Interviewer: The target is a phage integrase family protein from Labedaea rhizosphaerae, possibly just one domain of it.

Target sequence: MWRCRALIAKHPCHGKSVKAPKAAQKRIVPWPEEQVWAVQKALPERFRVLVDLAAGLGLRQGECLGLAVEDVDFPHNVVHVRRQVKTVRHKHVFALPKYDKTRDVPLSEPVKLALAEHIHRFPPKAITLPWDVPDGQPRTVELLVTSVRRLEVAANELQPELLEEGSQGV

Starting minibinder: MTLKELYEIALKNEEARKYAEYLEEFDVDDEEIEEMKRRLESKSDEELRELVRFLKSRDNVVAFMVVVAVGILEERR

Co-folded model of the target and the binder:
């Protein structure tokens, strides 16, 4: 049986030593009101909602671009952050959010009103992108922030070869 | 100003290069880019640099605005 009391290397701490470190949390720097205004006024109108999502809900760019109408739970005031849009080898893909973690964020009244107005002016469109990699499984959602070029990509991924082979198989 | 010109600016300018891949995520048309450029051109060089510094401190939200502002500053040289 051994009693060790020789561990005495602990008296140097005299209060000028380090405090408990802050957690290495992602830093969301608040948007100063004047900068929010300057950015929104300069943006094309269909993208102004990006500022509300980023400043109001803390969403990253890819998460804003990957937000579908089905992710906004207006009755329960929640936004489900389920995916992002990113570029892999020059192709758009859907992917899990950064750090592979989905989350739910509270939907504030100002952002709720901004989203409702945005949807009224710019109706969501069905967009299909591959998942994770350019050759990934296709995923279709109704994106809130879209353009005509994404519709062309979606059409390219839905080639109807079935009709030609079906007529031969009779 | 076109989306292709924005992409070229991003690739040539070290301050804007990391935004090149984020430009591809936005499908803006050339008229929208030109209008945003017009709205930003009323700002001084110092105001544009401050805006760029501010936008770069965020998670790359509105990356194309950074590139447009850098493009305006390059044109003014």
């Amino acid at each position: 049986m051994w009693r060790c009391r020789a561990l005495i290397a602990k008296h140097p701490c005299h209060g000028k030593s380090v405090k408990a470190p802050k957690a290495a949390q992602k830093r969301i720097v608040p948007w100063p009101e004047e900068q929010v205004w300057a950015v929104q006024k300069a943006l094309p109108e269909r993208f102004r909602v990006l500022v509300d999502l980023a400043a109001g809900l803390g969403l990253r760019q890819g998460e804003c671009l990957g937000l579908a109408v089905e992710d906004v739970d207006f009755p329960h005031n929640v936004v489900h952050v389920r995916r992002q849009v990113k570029t892999v080898r020059h192709k758009h893909v859907f992917a899990l959010p950064k750090y592979d973690k989905t989350r739910d964020v509270p939907l504030s009244e100002p952002v709720k009103l901004a989203l409702a107005e945005h949807i009224h002016r710019f109706p969501p469109k069905a967009i299909t992108l591959p998942w994770d990699v350019p050759d990934g499984q296709p995923r279709t959602v109704e994106l809130l922030v879209t353009s005509v070029r994404r519709l062309e990509v979606a059409a390219n991924e839905l080639q109807p070869e079935l009709l030609e082979e079906g007529s031969q198989g009779v | 100003m076109t989306l292709k010109e924005l992409y070229e600016i991003a690739l040539k300018n070290e301050e804007a290069r990391k935004y090149a891949e984020y430009l591809e995520e936005f499908d803006v048309d050339d008229e929208e880019i030109e209008e945003m450029k017009r709205r930003l051109e009323s700002k001084s060089d110092e105001e544009l640099r401050e805006l760029v510094r501010f936008l770069k401190s965020r998670d790359n939200v509105v990356a194309f605005m950074v590139v447009v502002a850098v493009g305006i500053l390059e044109e003014r040289r």

Designer: All structures and binding changes here are computed predictions, with no measurement to confirm them.

Interviewer: Take the binder changes E25M/M65K. What do the old residues touch?

Designer: E25 hydrogen-bonds to target Q61 and lies against K86, while M65 rests on target V39, A42 and L43. The mutant is predicted to bind far more weakly, and its placement is unreliable. Putting a charged lysine on that nonpolar patch is a plausible cause, though E25M may contribute.

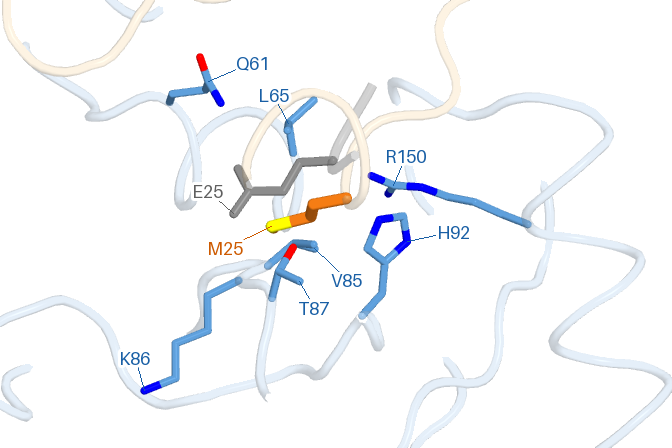
E25M near target Q61 and K86, with the old side chain gray, the new one orange and target residues blue. Dashes in these pictures mark polar contacts in a single prediction; the description keeps to bonds found in a majority of the models.

Interviewer: What about L3R/R58I?

Designer: L3 has no lasting target contact. R58 lies along target V29 and W31 and hydrogen-bonds to the P30 backbone. Predicted binding is essentially unchanged, so we keep the starting design. R3 finds no partner and I58 only grazes target W31, suggesting that the old arginine's contacts are dispensable.

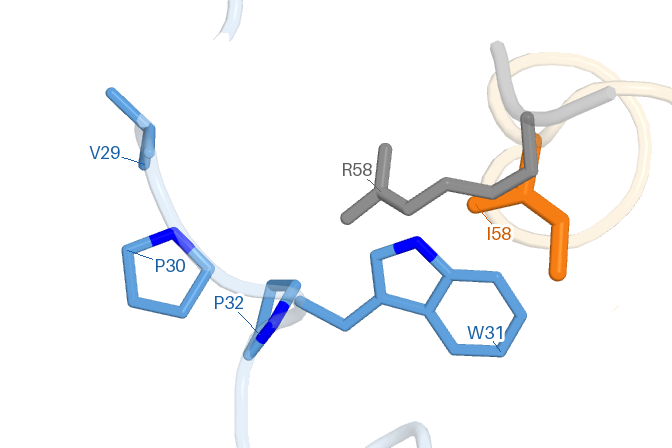
R58I beside target V29, P30 and W31.

Interviewer: And R58I within E24D/E25I/F26L/R58I?

Designer: E24's backbone hydrogen-bonds to target H92, E25 to target Q61, and F26 covers target F47, L50, Q61 and L65. This mutant outperforms in silico and becomes the working design. The binder shifts: I25 meets target L65, H92 and L151, L26 touches F47 and bonds through its backbone to R46, and I58 rests on W31. D24 makes only glancing contacts. The reshaped loop may suit these largely nonpolar neighbors, but no single change can take the credit.

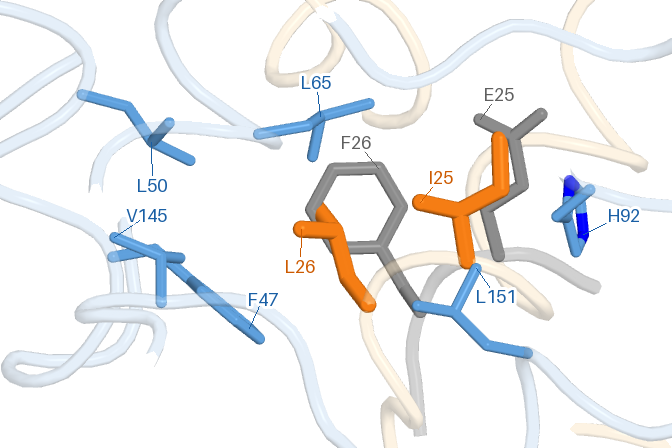
E25I/F26L among target F47, L50, L65, H92 and L151.

Interviewer: How does K4M/E21L/D27S/F54M compare with that?

Designer: K4 and E21 have no regular partners. D27 forms salt bridges with target R149 and R150, and F54 spans target W31, P32, Q35 and V39. The prediction is weaker binding. S27 hydrogen-bonds to target S147 but cannot pair charges, M54 retains only target Q35, and M4 and L21 merely brush the surface. Losing the acid, the ring or both probably matters.

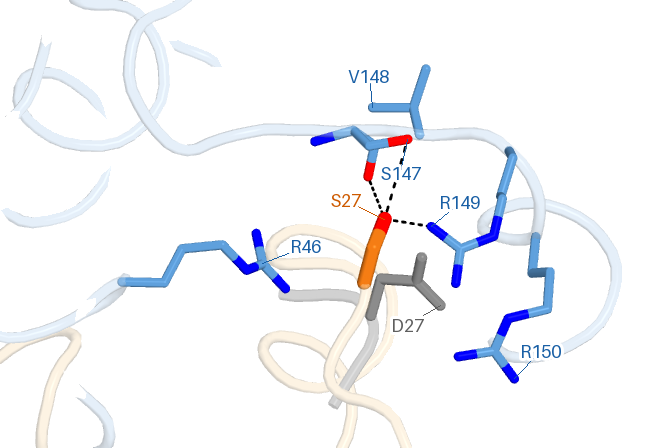
D27S near target R46, S147, R149 and R150.

Interviewer: What happens with L3R/K56A?

Designer: L3 now skims target R150, and K56 has no stable contact. The mutant is predicted to bind more tightly, and we carry both changes forward. Neither new residue holds on to the target, so direct contacts don't explain it, although binder L55 now reaches target V39. Alanine favors helices and might steady the one bearing F54 and L55.

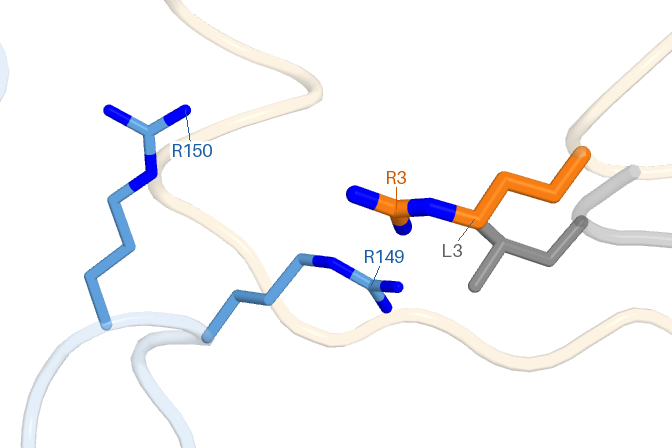
L3R with target R149 and R150.

Interviewer: Then R3I/Y22F/D27E/F54Y?

Designer: R3 has no partner, Y22 leans on target Q61, D27 pairs with target R149, and F54 occupies its patch by target W31. This one underperforms badly in silico. F22 adds target L65, Y54 keeps the same neighbors, and E27 makes hydrogen bonds but loses the salt bridge. The longer acid or the added hydroxyl may fit poorly, but the contacts hardly account for so large a drop.

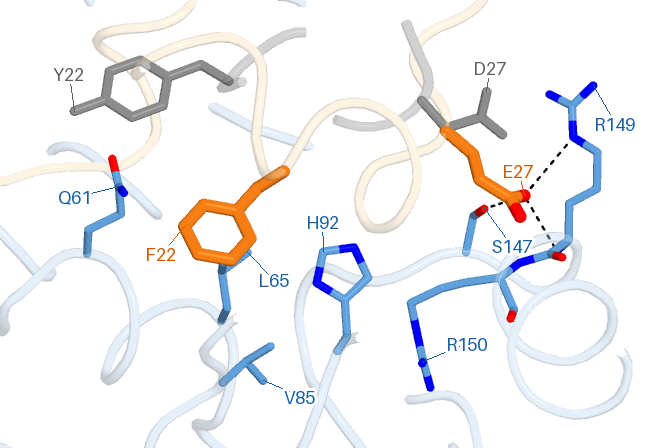
D27E/Y22F with target Q61, L65, S147, R149 and R150.

Interviewer: Suppose we make F54L/I58W/D59Q/V61T.

Designer: F54 and I58 both contact target W31. D59 grazes target Q61, while V61 bonds to it through the backbone and also touches target L65. Binding is expected to be weaker. L54 keeps only target Q35, and W58 lies on Q35, V36 and V39, so neither covers W31. Q59 makes a backbone hydrogen bond to target Q61, and T61 stays by Q61 and L65. A ring at 58 apparently fails to make up for the combined losses.

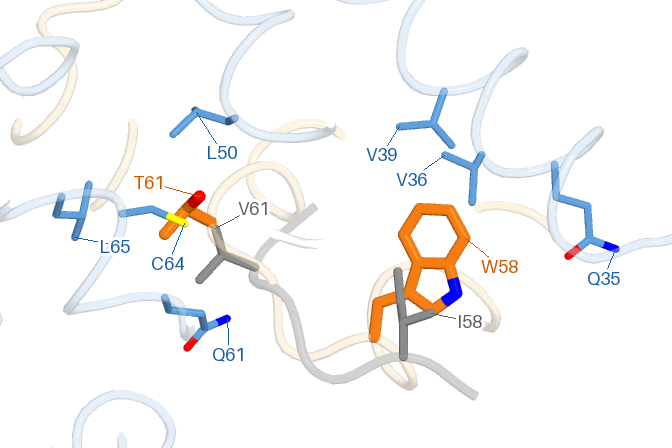
V61T/I58W with target Q35, V36, V39, Q61 and L65.

Interviewer: What do you get from D24E/E32F/R39M/F54Y?

Designer: D24 brushes target R150. E32 touches target P44 and forms a salt bridge with R46, R39 hydrogen-bonds to the target backbone at A42 and L43, and F54 sits by target W31. Predicted binding is much weaker, with no dependable docking arrangement. Removing E32's charge is one suspect, and F54Y, shared with another heavy loss, is a second.

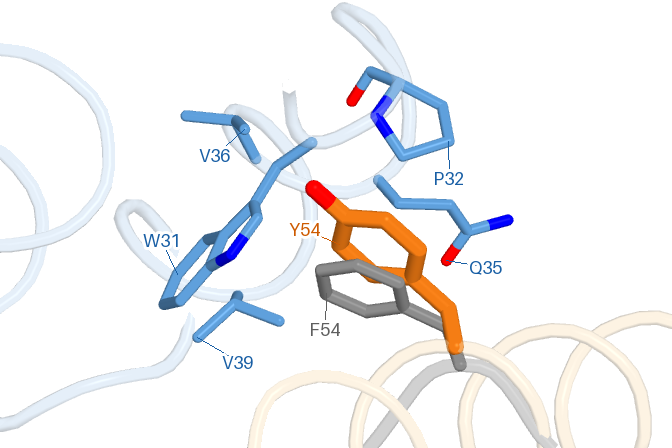
F54Y near target W31, P32, Q35 and V39.

Interviewer: How about K4E/N60H?

Designer: K4 has no steady partner, and N60 touches target W31. The pair underperforms in silico. H60 lies against target A54, R60, Q61 and C64, while binder V61 loses its packing with Q61. E4 touches nothing consistently, yet reversing that charge could affect the binder's own helix. Either change could be responsible.

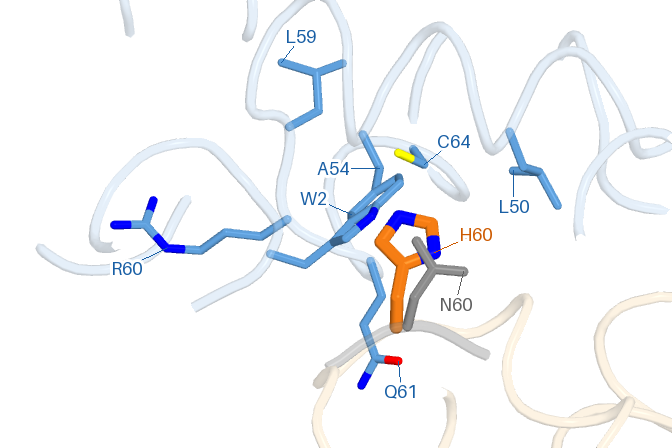
N60H beside target A54, R60, Q61 and C64.

Interviewer: And R3H/D59H?

Designer: R3 makes no persistent contact, and D59 only skims target Q61. The mutant is predicted to bind far more weakly, and no trustworthy complex emerges. Such faint contacts don't explain that. Aspartate often stabilizes turns, so D59 might help shape its loop.

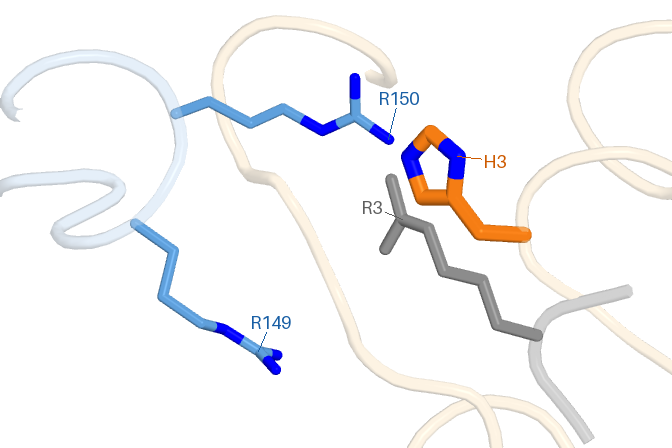
R3H with target R149 and R150.

Interviewer: What does L26N/I58S do?

Designer: L26 rests on target F47, and I58 on target W31. Making both polar gives weaker predicted binding. N26 stays beside F47, but S58 loses touch with the target. An amide is probably a poorer partner than leucine for that ring, and serine offers little nonpolar surface.

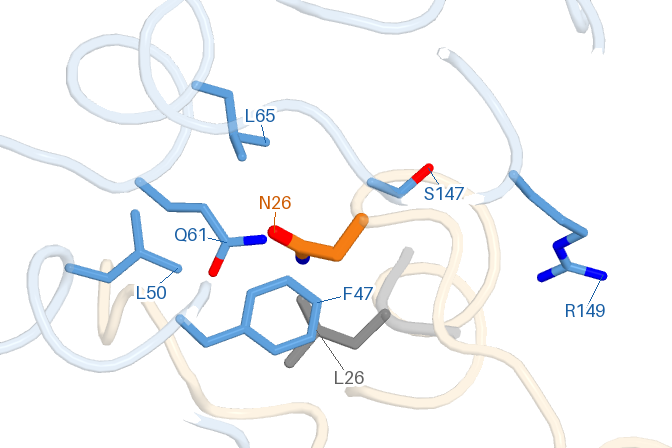
L26N near target F47 and L50.

Interviewer: Consider D27W/M65W.

Designer: D27 pairs with target R149 and touches S147, and M65 covers target V39, A42 and L43. In silico, the mutant underperforms by a wide margin. The binder moves, W27 lies against target R150 without a salt bridge, and W65 misses target V39. Lost charge pairing and excess bulk are both reasonable explanations.

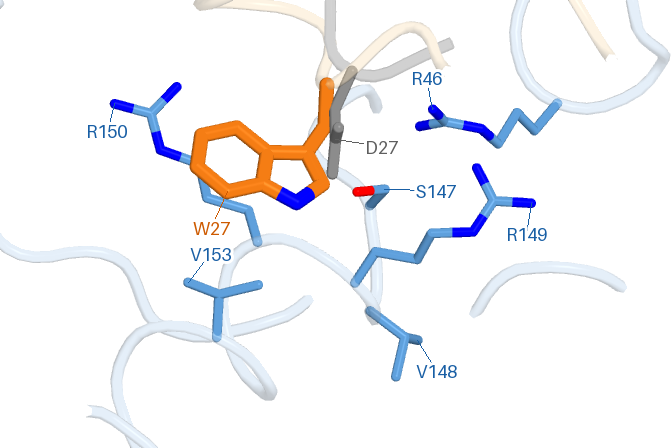
D27W with target R46, S147, R149 and R150.

Interviewer: Where does Y22L/L51H/F54Q/V61W land?

Designer: Y22 and V61 contact target Q61, L51 lightly touches target Q35, A38 and V39, and F54 spans target W31 to V39. Much weaker binding is predicted, and the model cannot place the binder with confidence. Polar residues at 51 and 54 may spoil the nonpolar face, and W61 may crowd the loop.

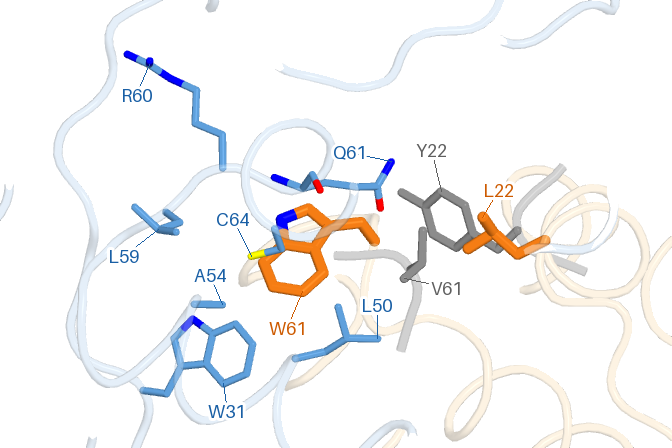
V61W/Y22L with target W31, L50, A54 and Q61.

Interviewer: What of F54S/I58F?

Designer: Both original residues sit against target W31, with F54 also reaching P32, Q35 and V39. The mutant falls far behind in silico. The binder shifts, S54 just hydrogen-bonds to target Q35, and F58 finds no stable partner. That polar bond seems a poor substitute for broad ring packing.

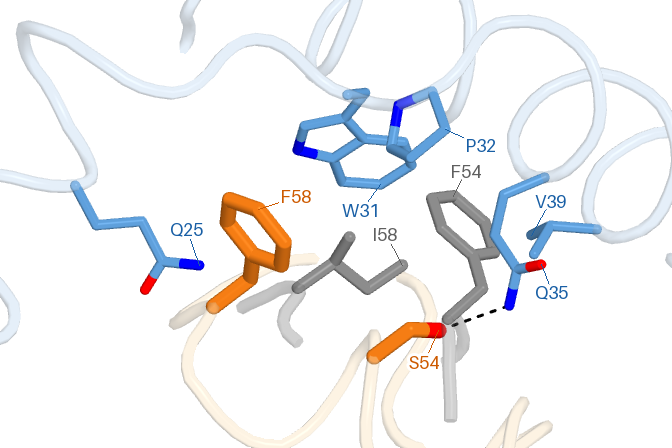
F54S/I58F near target W31, P32, Q35 and V39.

Interviewer: And R39M/K43Y?

Designer: R39 bonds to the target backbone at A42 and L43, but sits near the like-charged target R48. K43 grazes target A38. Predicted binding stays about level, so the working design stands. M39 lies against target K41 and A42, and Y43 still only grazes A38. Packing and reduced repulsion may offset the lost hydrogen bonds.

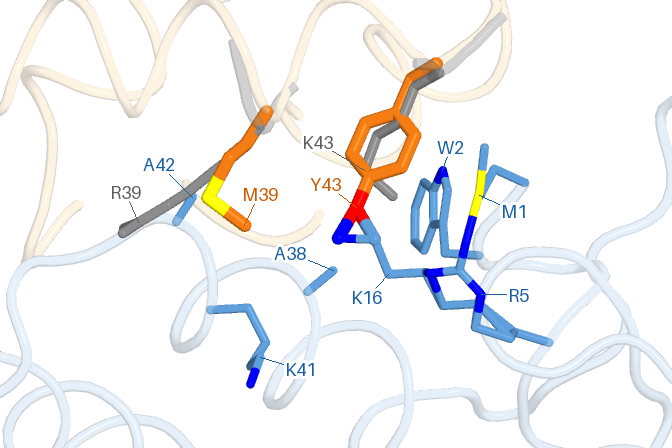
R39M/K43Y beside target A38, K41 and A42.

Interviewer: How does R3A/N60Y fare?

Designer: R3 lacks a steady contact, and N60 touches target W31. This mutant is expected to bind more weakly. A3 remains unengaged, Y60 makes a backbone hydrogen bond to target Q61, and the binder shifts, with F54 losing target P32. Tyrosine may be too bulky here, though losing R3 could also matter.

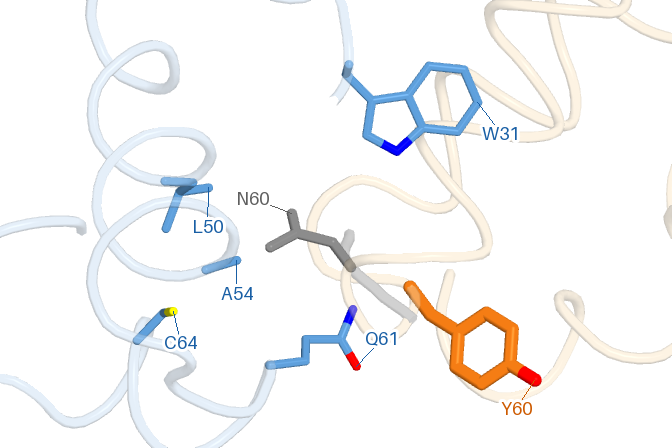
N60Y with target W31, A54 and Q61.

Interviewer: What about D29T/N60H?

Designer: D29 has no regular target partner, and N60 again starts against target W31. The pair outperforms in silico and becomes the working design. H60 contacts target Q61, hydrogen-bonding through both backbone and side chain. T29 stays unengaged, but nearby D24 gains a salt bridge with target R149, and L26 reaches target L50. Since N60H loses ground alongside K4E, its value may depend on context, or the accompanying changes may decide both results.

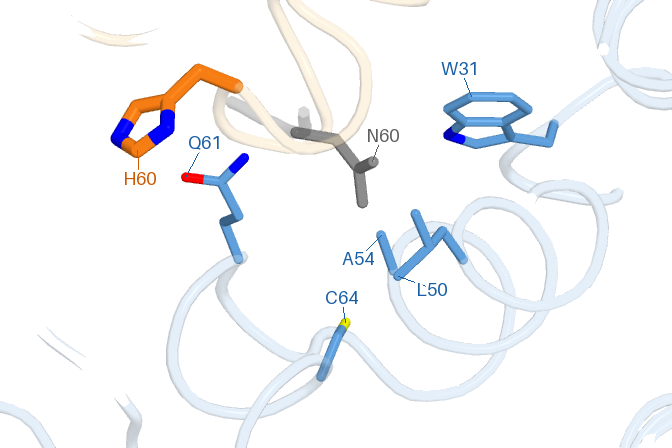
N60H with target W31, A54, Q61 and C64.

Interviewer: And L26N/D27E on that background?

Designer: L26 covers target F47 and L50. D27 now forms a salt bridge with target R46 and a backbone hydrogen bond with S147. The mutant is predicted to bind much more weakly. As the binder shifts, N26 loses target L50, E27 pairs with target R150 instead, and I25 loses its backbone bond to target R149. This loop seems to need both a nonpolar residue and the shorter acid.

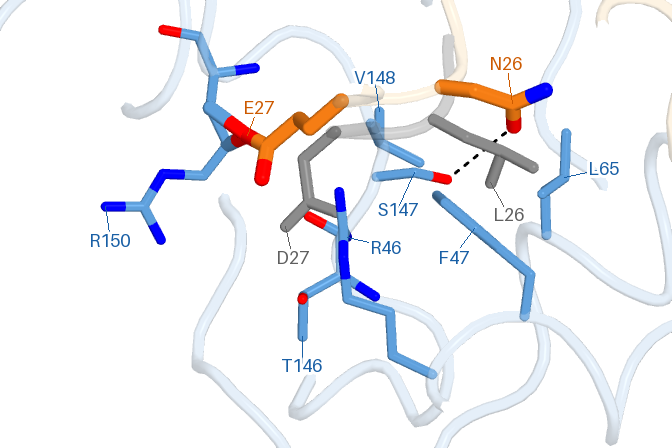
D27E/L26N with target R46, F47, S147 and R150.

Interviewer: Which design comes out best overall?

Designer: The one carrying L3R/E24D/E25I/F26L/D29T/K56A/R58I/N60H. It is predicted to bind far more tightly than the start, with a confidently modelled interface.

Its sequence: MTRKELYEIALKNEEARKYAEYLDILDVTDEEIEEMKRRLESKSDEELRELVRFLASIDHVVAFMVVVAVGILEERR

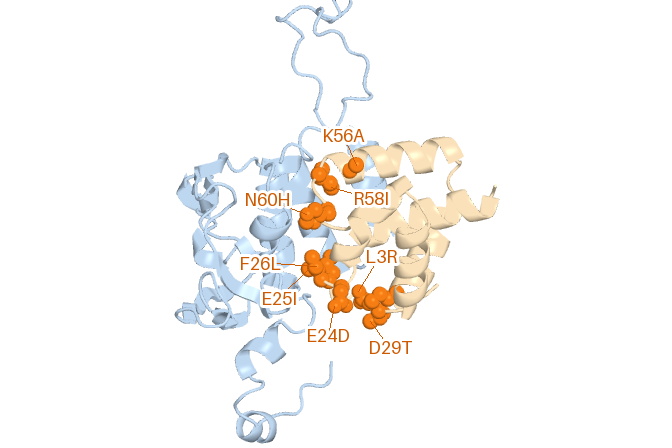
The final complex, with the target pale blue, the binder pale orange and side chains that differ from the start as orange spheres.

Interviewer: So what does this target want from a binder?

Designer: The predictions favor a nonpolar face with acids along one edge, though the changes always come in groups, so individual roles are inferred. Binder F54 covers target W31 and Q35, L51 and L55 meet V39, and M65 covers V39, A42 and L43. Leucine at 26, with V28 and F64, surrounds target F47.

For charge, they favor aspartates at binder 24 and 27 and glutamate at 32, facing target R46, R149 and R150. Around target A54 and Q61, the favored loop has I58, D59, H60 and a compact V61. Binder 39 appears to tolerate methionine as well as arginine.

They disfavor replacing F54, even with tyrosine, lengthening or neutralizing D27, making 26 polar, and putting charge or extra bulk at 65. Every mutant with one of those changes underperforms in silico.